Our target is a phage portal protein from Clostridia.

Target sequence: MSLESFMLKDEVKEVEYVASNRFVDKEGKVEKWKLKTITADENDAIRKQCYKQVQVGKRMKQEFDTVKYLELLADKCVVYPDLHNVELQDFYNEMDSIKLLKKHLLNPGEYDDLMQEIQEINGYSLDDAVEEAKN

Starting binder: GLLEELRKLYREVIGTKMQAKRAFRRMKIQVVKMIFQTKNPEEFKKLVELFKKVSKAKKEVMKIFEEIIKEFEELISEEYKKEQ

Predicted starting complex, target first:
């Protein structure tokens, strides 16, 4: 009995994605962003950073910060453009990679679309995310 | 010139594709909401079939946009090289 079927040799973990039509190369072609998937272990590490203490009545309760989770996920998954590139950050005078993304590169619709794409490439259903938001 | 006009139309087509993708996402969400709200088994079956049709239509529309965009990119590359 062999475990060969679990030994994936040619799995592609990066996808190309057009996040905005405003960024063009020297030919005038719209830049394709590169997004990567993360492992379950990497996702757990991100989730551990996203618990915050909030006051509920007279008690402190630990709650999950969904906004921070999505921001850290984006920071991990966006490979190109490199949000940590010094030249890019210096151009916008913005040292925080997530602020660079959200304040200078993408409008709100583009950012929301990017977050949906990142979740989908990591195996999360759009329908499941909407259902959870309803509840 | 021709290159400038091609670039302008190309960016507009890409923007339209992005808006269409957004519209399909909204439609799918609305159909899912109807599926969860119905208590009629026959309505449930019809709504599931509608969801499948919307998903198929999205894939076909996105593929058509991708083909058109590829043609624009080829024309832009050809015209760019002529201006080099």
């Amino acid at each position: 009995m062999s475990l060969e079927s679990f030994m994936l040799k040619d799995e592609v973990k990066e996808v190309e994605y057009v996040a905005s039509n405003r960024f063009v190369d020297k030919e005038g072609k719209v830049e394709k962003w590169k997004l990567k998937t993360i492992t379950a272990d990497e996702n757990d590490a991100i989730r551990k950073q996203c618990y915050k203490q909030v006051q509920v009545g007279k008690r402190m309760k630990q709650e999950f910060d969904t906004v921070k989770y999505l921001e850290l996920l984006a920071d991990k998954c966006v490979v190109y453009p490199d949000l940590h590139n010094v030249e890019l950050q210096d151009f916008y005078n913005e040292m925080d990679s997530i602020k660079l993304l959200k304040k200078h590169l993408l409008n709100p619709g583009e950012y929301d679309d990017l977050m949906q794409e990142i979740q989908e490439i990591n195996g999360y259903s759009l329908d499941d995310a909407v259902e959870e938001a309803k509840n | 010139g021709l290159l400038e006009e091609l670039r302008k139309l190309y960016r507009e087509v890409i923007g339209t594709k992005m808006q269409a993708k957004r519209a399909f996402r909204r439609m799918k969400i609305q159909v899912v909401k109807m599926i969860f709200q119905t208590k009629n088994p026959e309505e449930f079956k019809k709504l599931v079939e509608l969801f499948k049709k919307v998903s198929k239509a999205k894939k076909e529309v996105m593929k058509i946009f991708e083909e058109i965009i590829k043609e624009f990119e080829e024309l832009i590359s050809e015209e760019y090289k002529k201006e080099q």

Nothing here is measured in a lab: every structure is computed, and every outcome is judged from the predicted interface.

## Variant 1: R7M and F36I

Our model suggests that R7M with F36I hinders recognition of the target, compared with the starting design, our first baseline. Both edits sit in helix 1. Methionine still rests against the target's loop residue G28, but cannot make arginine's hydrogen bond to the neighboring E27 backbone. The binder's S77 also loses its bond to E27. Position 36 makes no lasting contact either way, so a loosened hold on this loop is the likelier cause.

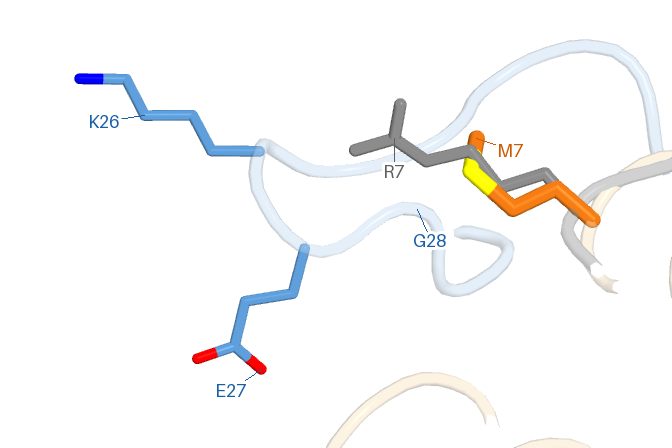
R7M beside target K26, E27 and G28, with the old side chain in gray, the new in orange and the target's residues in blue. Only one of the repeated predictions is pictured each time, with dashes for its possible hydrogen bonds; the text goes by what most predictions agree on, which may be fewer bonds.

## Variant 2: R11E and Y80L

Once R11E and Y80L are made, the binder is predicted to grip far more loosely than the baseline. Originally, R11's backbone bonds to target N21, and Y80, in helix 2, leans on target E27. The variant cannot be placed reliably, so we cannot separate the charge reversal from the lost ring.

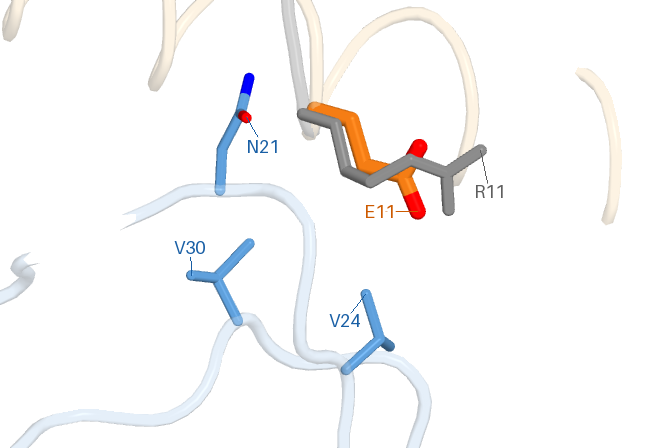
R11E near target N21, V24 and V30.

## Variant 3: Y10V and G15Y

Against the target, the Y10V and G15Y variant is expected to perform on par with the baseline. In helix 1, valine gives up tyrosine's packing on target K29 and V30 and its bond to V30's backbone. Y15, like glycine, only grazes target N21. New contacts may compensate: binder E73 pairs with target K32, and binder I76 meets K29. We keep neither edit.

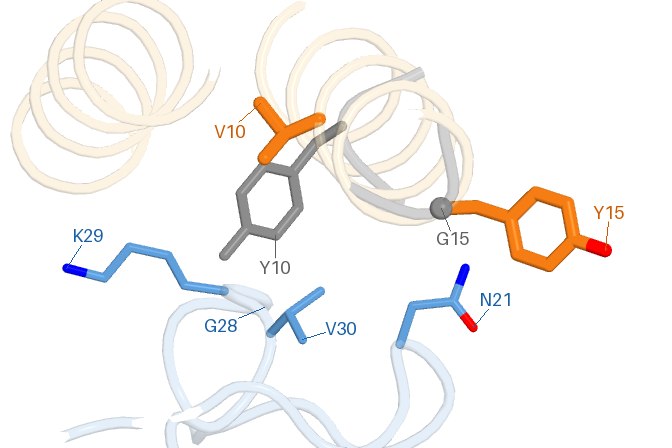
Y10V and G15Y near target N21, K29 and V30.

## Variant 4: R7D and F51V

The model suggests that R7D with F51V severely hinders recognition. No dependable binding arrangement emerges, so we can only infer why. Aspartate puts a negative charge where arginine bonded to the backbone of the target's acidic E27, while valine removes the helix 2 ring that lay against target D127.

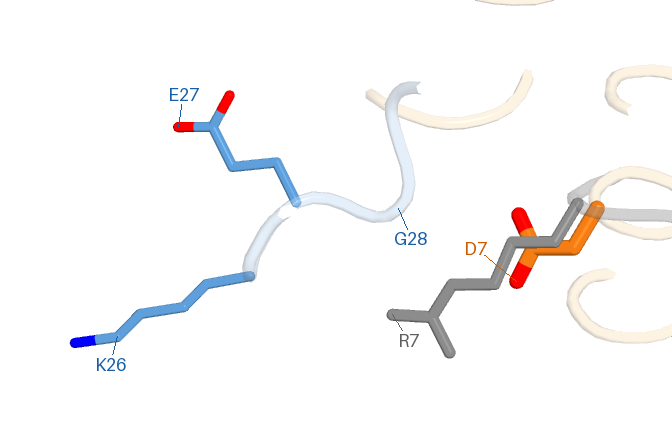
R7D beside target K26, E27 and G28.

## Variant 5: R11K and K33R

With R11K and K33R, the predicted grip is about as tight as the baseline's, so we leave both behind. Each preserves a positive charge in helix 1. K11 retains the bond to target N21, as we might expect of a backbone interaction, and position 33 still has no persistent partner.

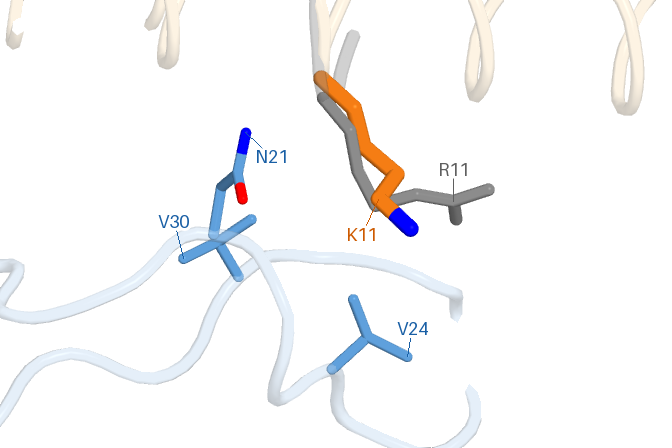
R11K near target N21, V24 and V30.

## Variant 6: K17Y and F51Y

The K17Y and F51Y variant is predicted to perform better than the baseline. Where lysine had no regular partner, the binder's Y17 packs against target V18. Where phenylalanine touched only target D127, Y51 also reaches L126 and V130 and hydrogen-bonds to D127's side chain and backbone. Tyrosine plausibly suits this helix by offering both a greasy ring and a hydroxyl.

Binder K59 also pairs with D127, and binder M18 gains target V18 and N21, although R11 and I14 lose N21. We cannot divide the credit, and both edits enter the baseline.

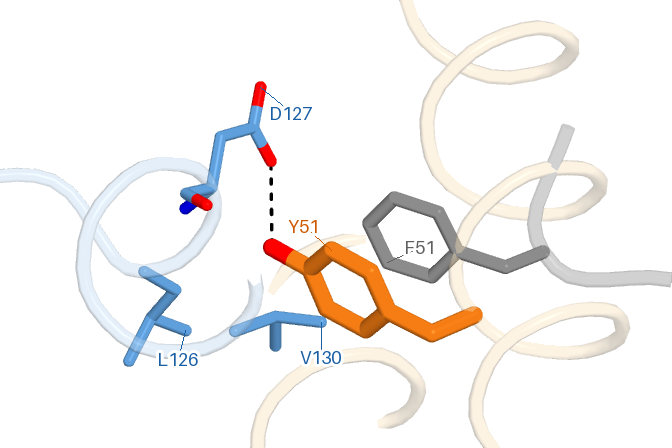
F51Y beside target L126, D127 and V130.

## Variant 7: V32A and K52R

Our model suggests that V32A with K52R has little effect on recognition. Alanine, in helix 1, still touches target L126. Arginine, in helix 2, gains a salt bridge to target E131 but, like lysine, sits near the positive K134. Binder F36 gains packing while F44 and V48 lose some, perhaps an even trade. The baseline stands.

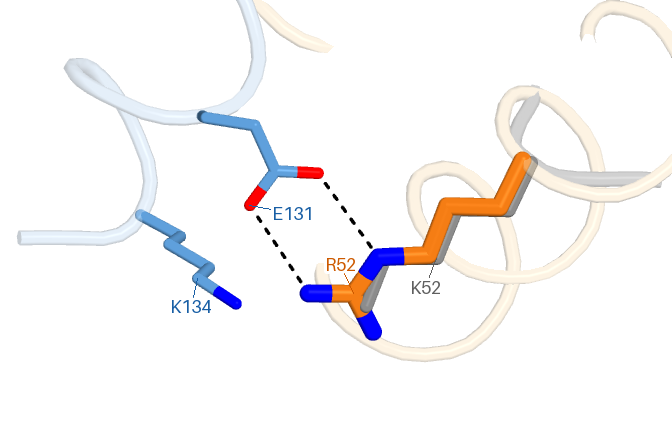
K52R between target E131 and K134.

## Variant 8: R22N and K52E

Once R22N and K52E are made, we expect a looser grip than the baseline's. In helix 1, asparagine replaces a salt bridge to target D113 with a neutral hydrogen bond and packing. E52 pairs with target K134 but now faces the negative E131. Binder K59 also loses target D127, so weaker charge pairing may explain the decline.

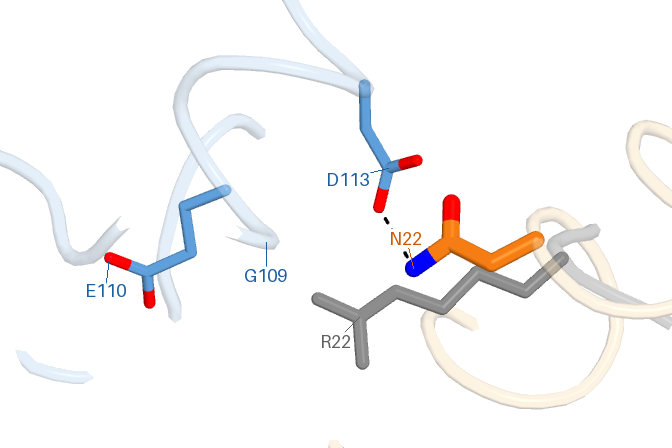
R22N near target G109, E110 and D113.

## Variant 9: R22M and Y51H

The R22M and Y51H variant performs worse than the baseline in our predictions. Uncharged methionine hardly reaches target D113. Histidine, smaller than tyrosine, keeps one bond to target D127 and packs on V130, but loses L126 and the backbone bond. The binder's K21 and K59 lose their salt bridges too. Either edit could be responsible.

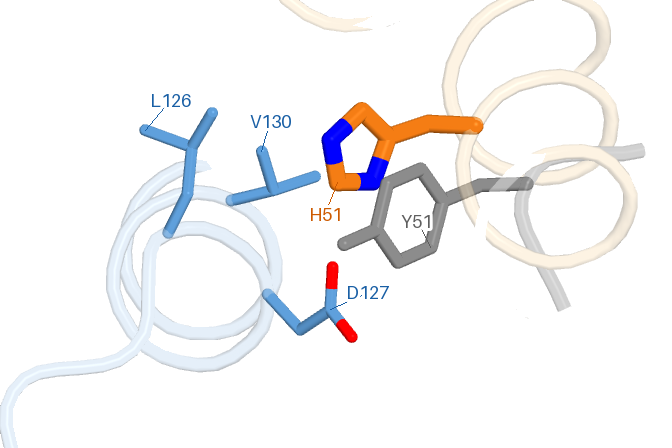
Y51H beside target L126, D127 and V130.

## Variant 10: K52E and S77E

The model suggests that K52E with S77E leaves recognition much as it is. E52 again trades one repulsion for another. Further along helix 2, E77 replaces serine's hydrogen bonds to target E27 and K29 with a salt bridge to K29 and a like charge beside E27. We keep neither, but this tolerance of K52E casts suspicion on R22N in variant 8.

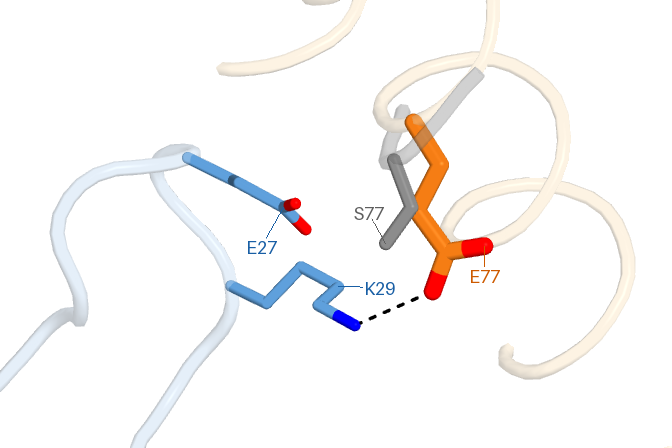
S77E beside target E27 and K29.

## Variant 11: Y10F and I76V

With Y10F and I76V, the binder should, by our model, grip more loosely than the baseline. Phenylalanine keeps the packing on target K29 and V30 but has no hydroxyl for V30's backbone. V76 shifts its contact from target E27 to K29, and binder S77 loses its bond to K29. The missing hydroxyl may contribute, but variant 3 tolerated its loss, so it is an incomplete explanation.

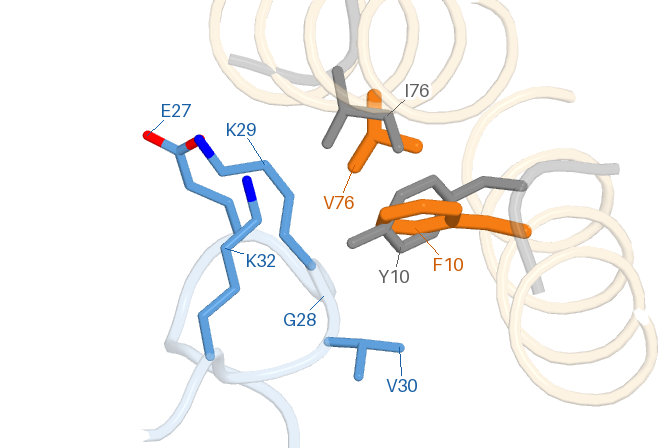
Y10F and I76V near target E27, K29 and V30.

## Variant 12: F44Y and I76R

The F44Y and I76R variant is computed to perform far worse than the baseline. In helix 2, Y44 exchanges packing on target A133 and K134 for a bond to A133's backbone. R76, where isoleucine rested on target E27, bonds to the backbone of E27 and G28. Meanwhile, binder R7 loses its own E27 bond, and binder E73 loses target K32. The arginines may compete, though these contacts hardly explain so large a drop.

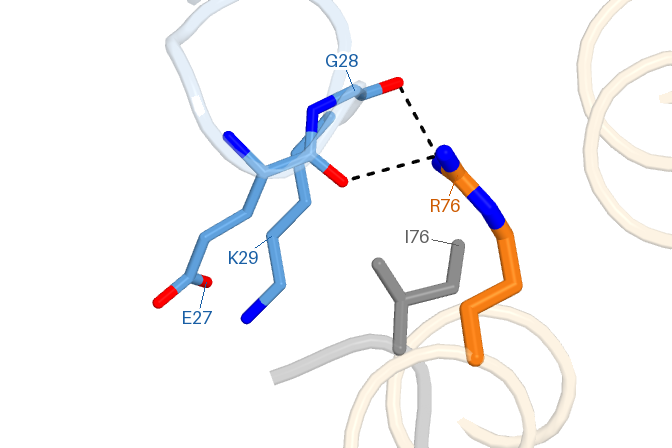
I76R beside target E27, G28 and K29.

## Variant 13: I14V and M18I

Our model suggests that I14V with M18I enhances recognition. In helix 1, V14 keeps target V30 and adds N21, while I18 releases N21 but keeps V18 and S20. Binder R11 regains its bond to N21 and packs on target V24. These compact, branched side chains may let the helix settle against the loop. We carry both forward, without knowing which matters more.

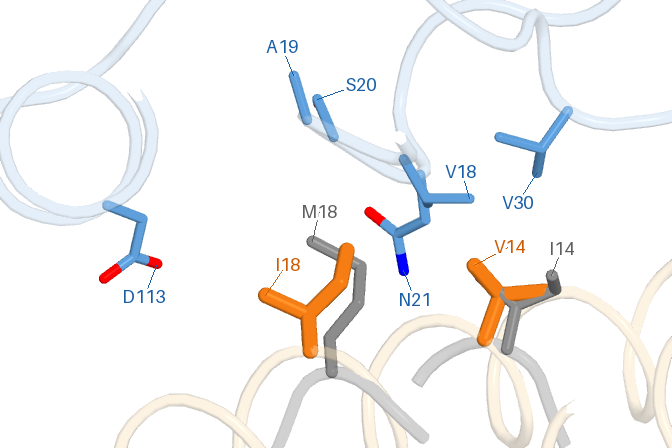
I14V and M18I near target V18, S20, N21 and V30.

## Variant 14: K28R and K53E

Once K28R and K53E are made, the modelled grip roughly matches the baseline's. In helix 1, R28 preserves lysine's salt bridge to target D127 and adds packing on L126, while binder S55 loses its D127 bond. Position 53, in helix 2, has no settled target contact with either charge. We keep neither.

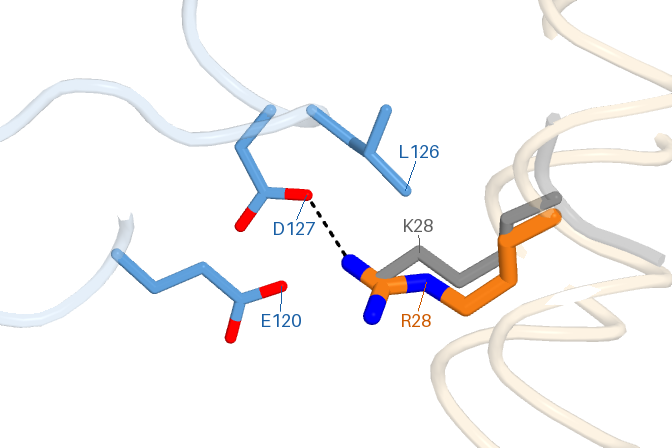
K28R near target E120, L126 and D127.

## Variant 15: I29T and F44K

The I29T and F44K variant is predicted to perform on par with the baseline, which stays. Position 29, in helix 1, only brushes target L126 before and after. K44 loses the ring's packing on target A133 and K134, just skimming A133. That packing seems dispensable, which points toward I76R in variant 12 without proving it.

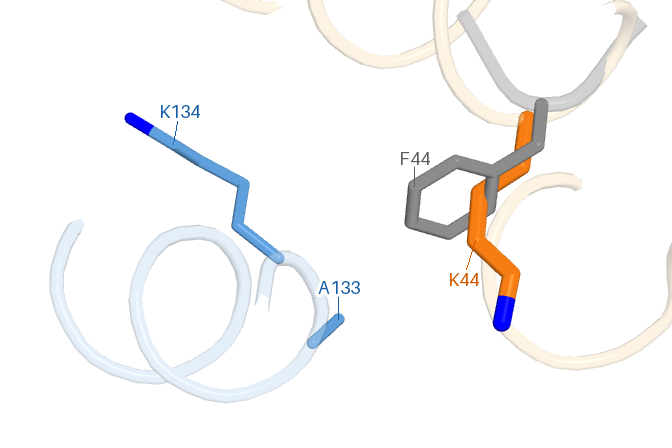
F44K near target A133 and K134.

## Variant 16: Y10L and K21I

The model suggests that Y10L with K21I hinders recognition. Leucine keeps target K29 but loses both the packing and the bond at V30. Isoleucine, further along helix 1, cannot replace lysine's salt bridge to target E117. Binder E73 also loses target K32. Given the tolerance of Y10V, the lost charge at 21 is a reasonable suspect, though untested alone.

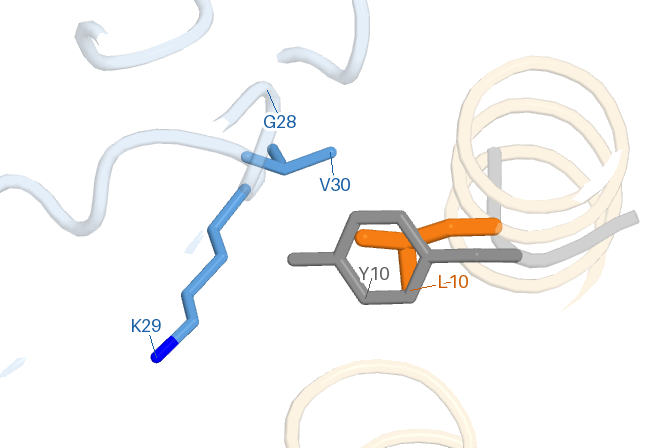
Y10L beside target G28, K29 and V30.

## What the predictions favor

The best design is variant 13, carrying I14V, K17Y, M18I and F51Y. It has a confidently modelled interface and is predicted to bind far better than the start.

Final binder: GLLEELRKLYREVVGTYIQAKRAFRRMKIQVVKMIFQTKNPEEFKKLVELYKKVSKAKKEVMKIFEEIIKEFEELISEEYKKEQ

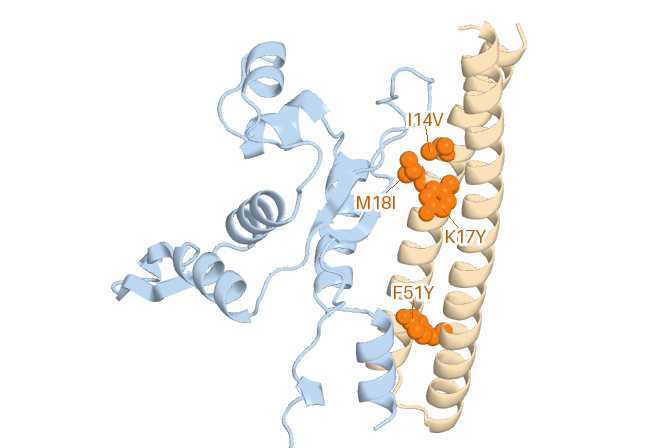
The final complex, with the target in pale blue, the binder in pale orange and the side chains changed from the start as orange spheres.

Along the target's loops from V18 to K32, the predictions favor compact hydrophobic side chains at binder positions 14 and 18, with tyrosine at 17. Binder R7, Y10 and S77 supply hydrogen bonds, Y80 adds packing, and E73 pairs with target K32.

Facing the target's acidic D113, E117 and E120, they favor positive charges at binder positions 21, 22 and 25. Around target L126, D127 and V130, they favor tyrosine at binder position 51, combining packing with hydrogen bonds, and lysine or arginine at 28. Binder positions 29, 33, 52 and 53 appear more forgiving.

Because the edits come in pairs, our cautions are inferences: avoid acids at binder positions 7 and 11, neutral replacements at 7, 21 and 22, smaller side chains at 51 and 80, and arginine at 76.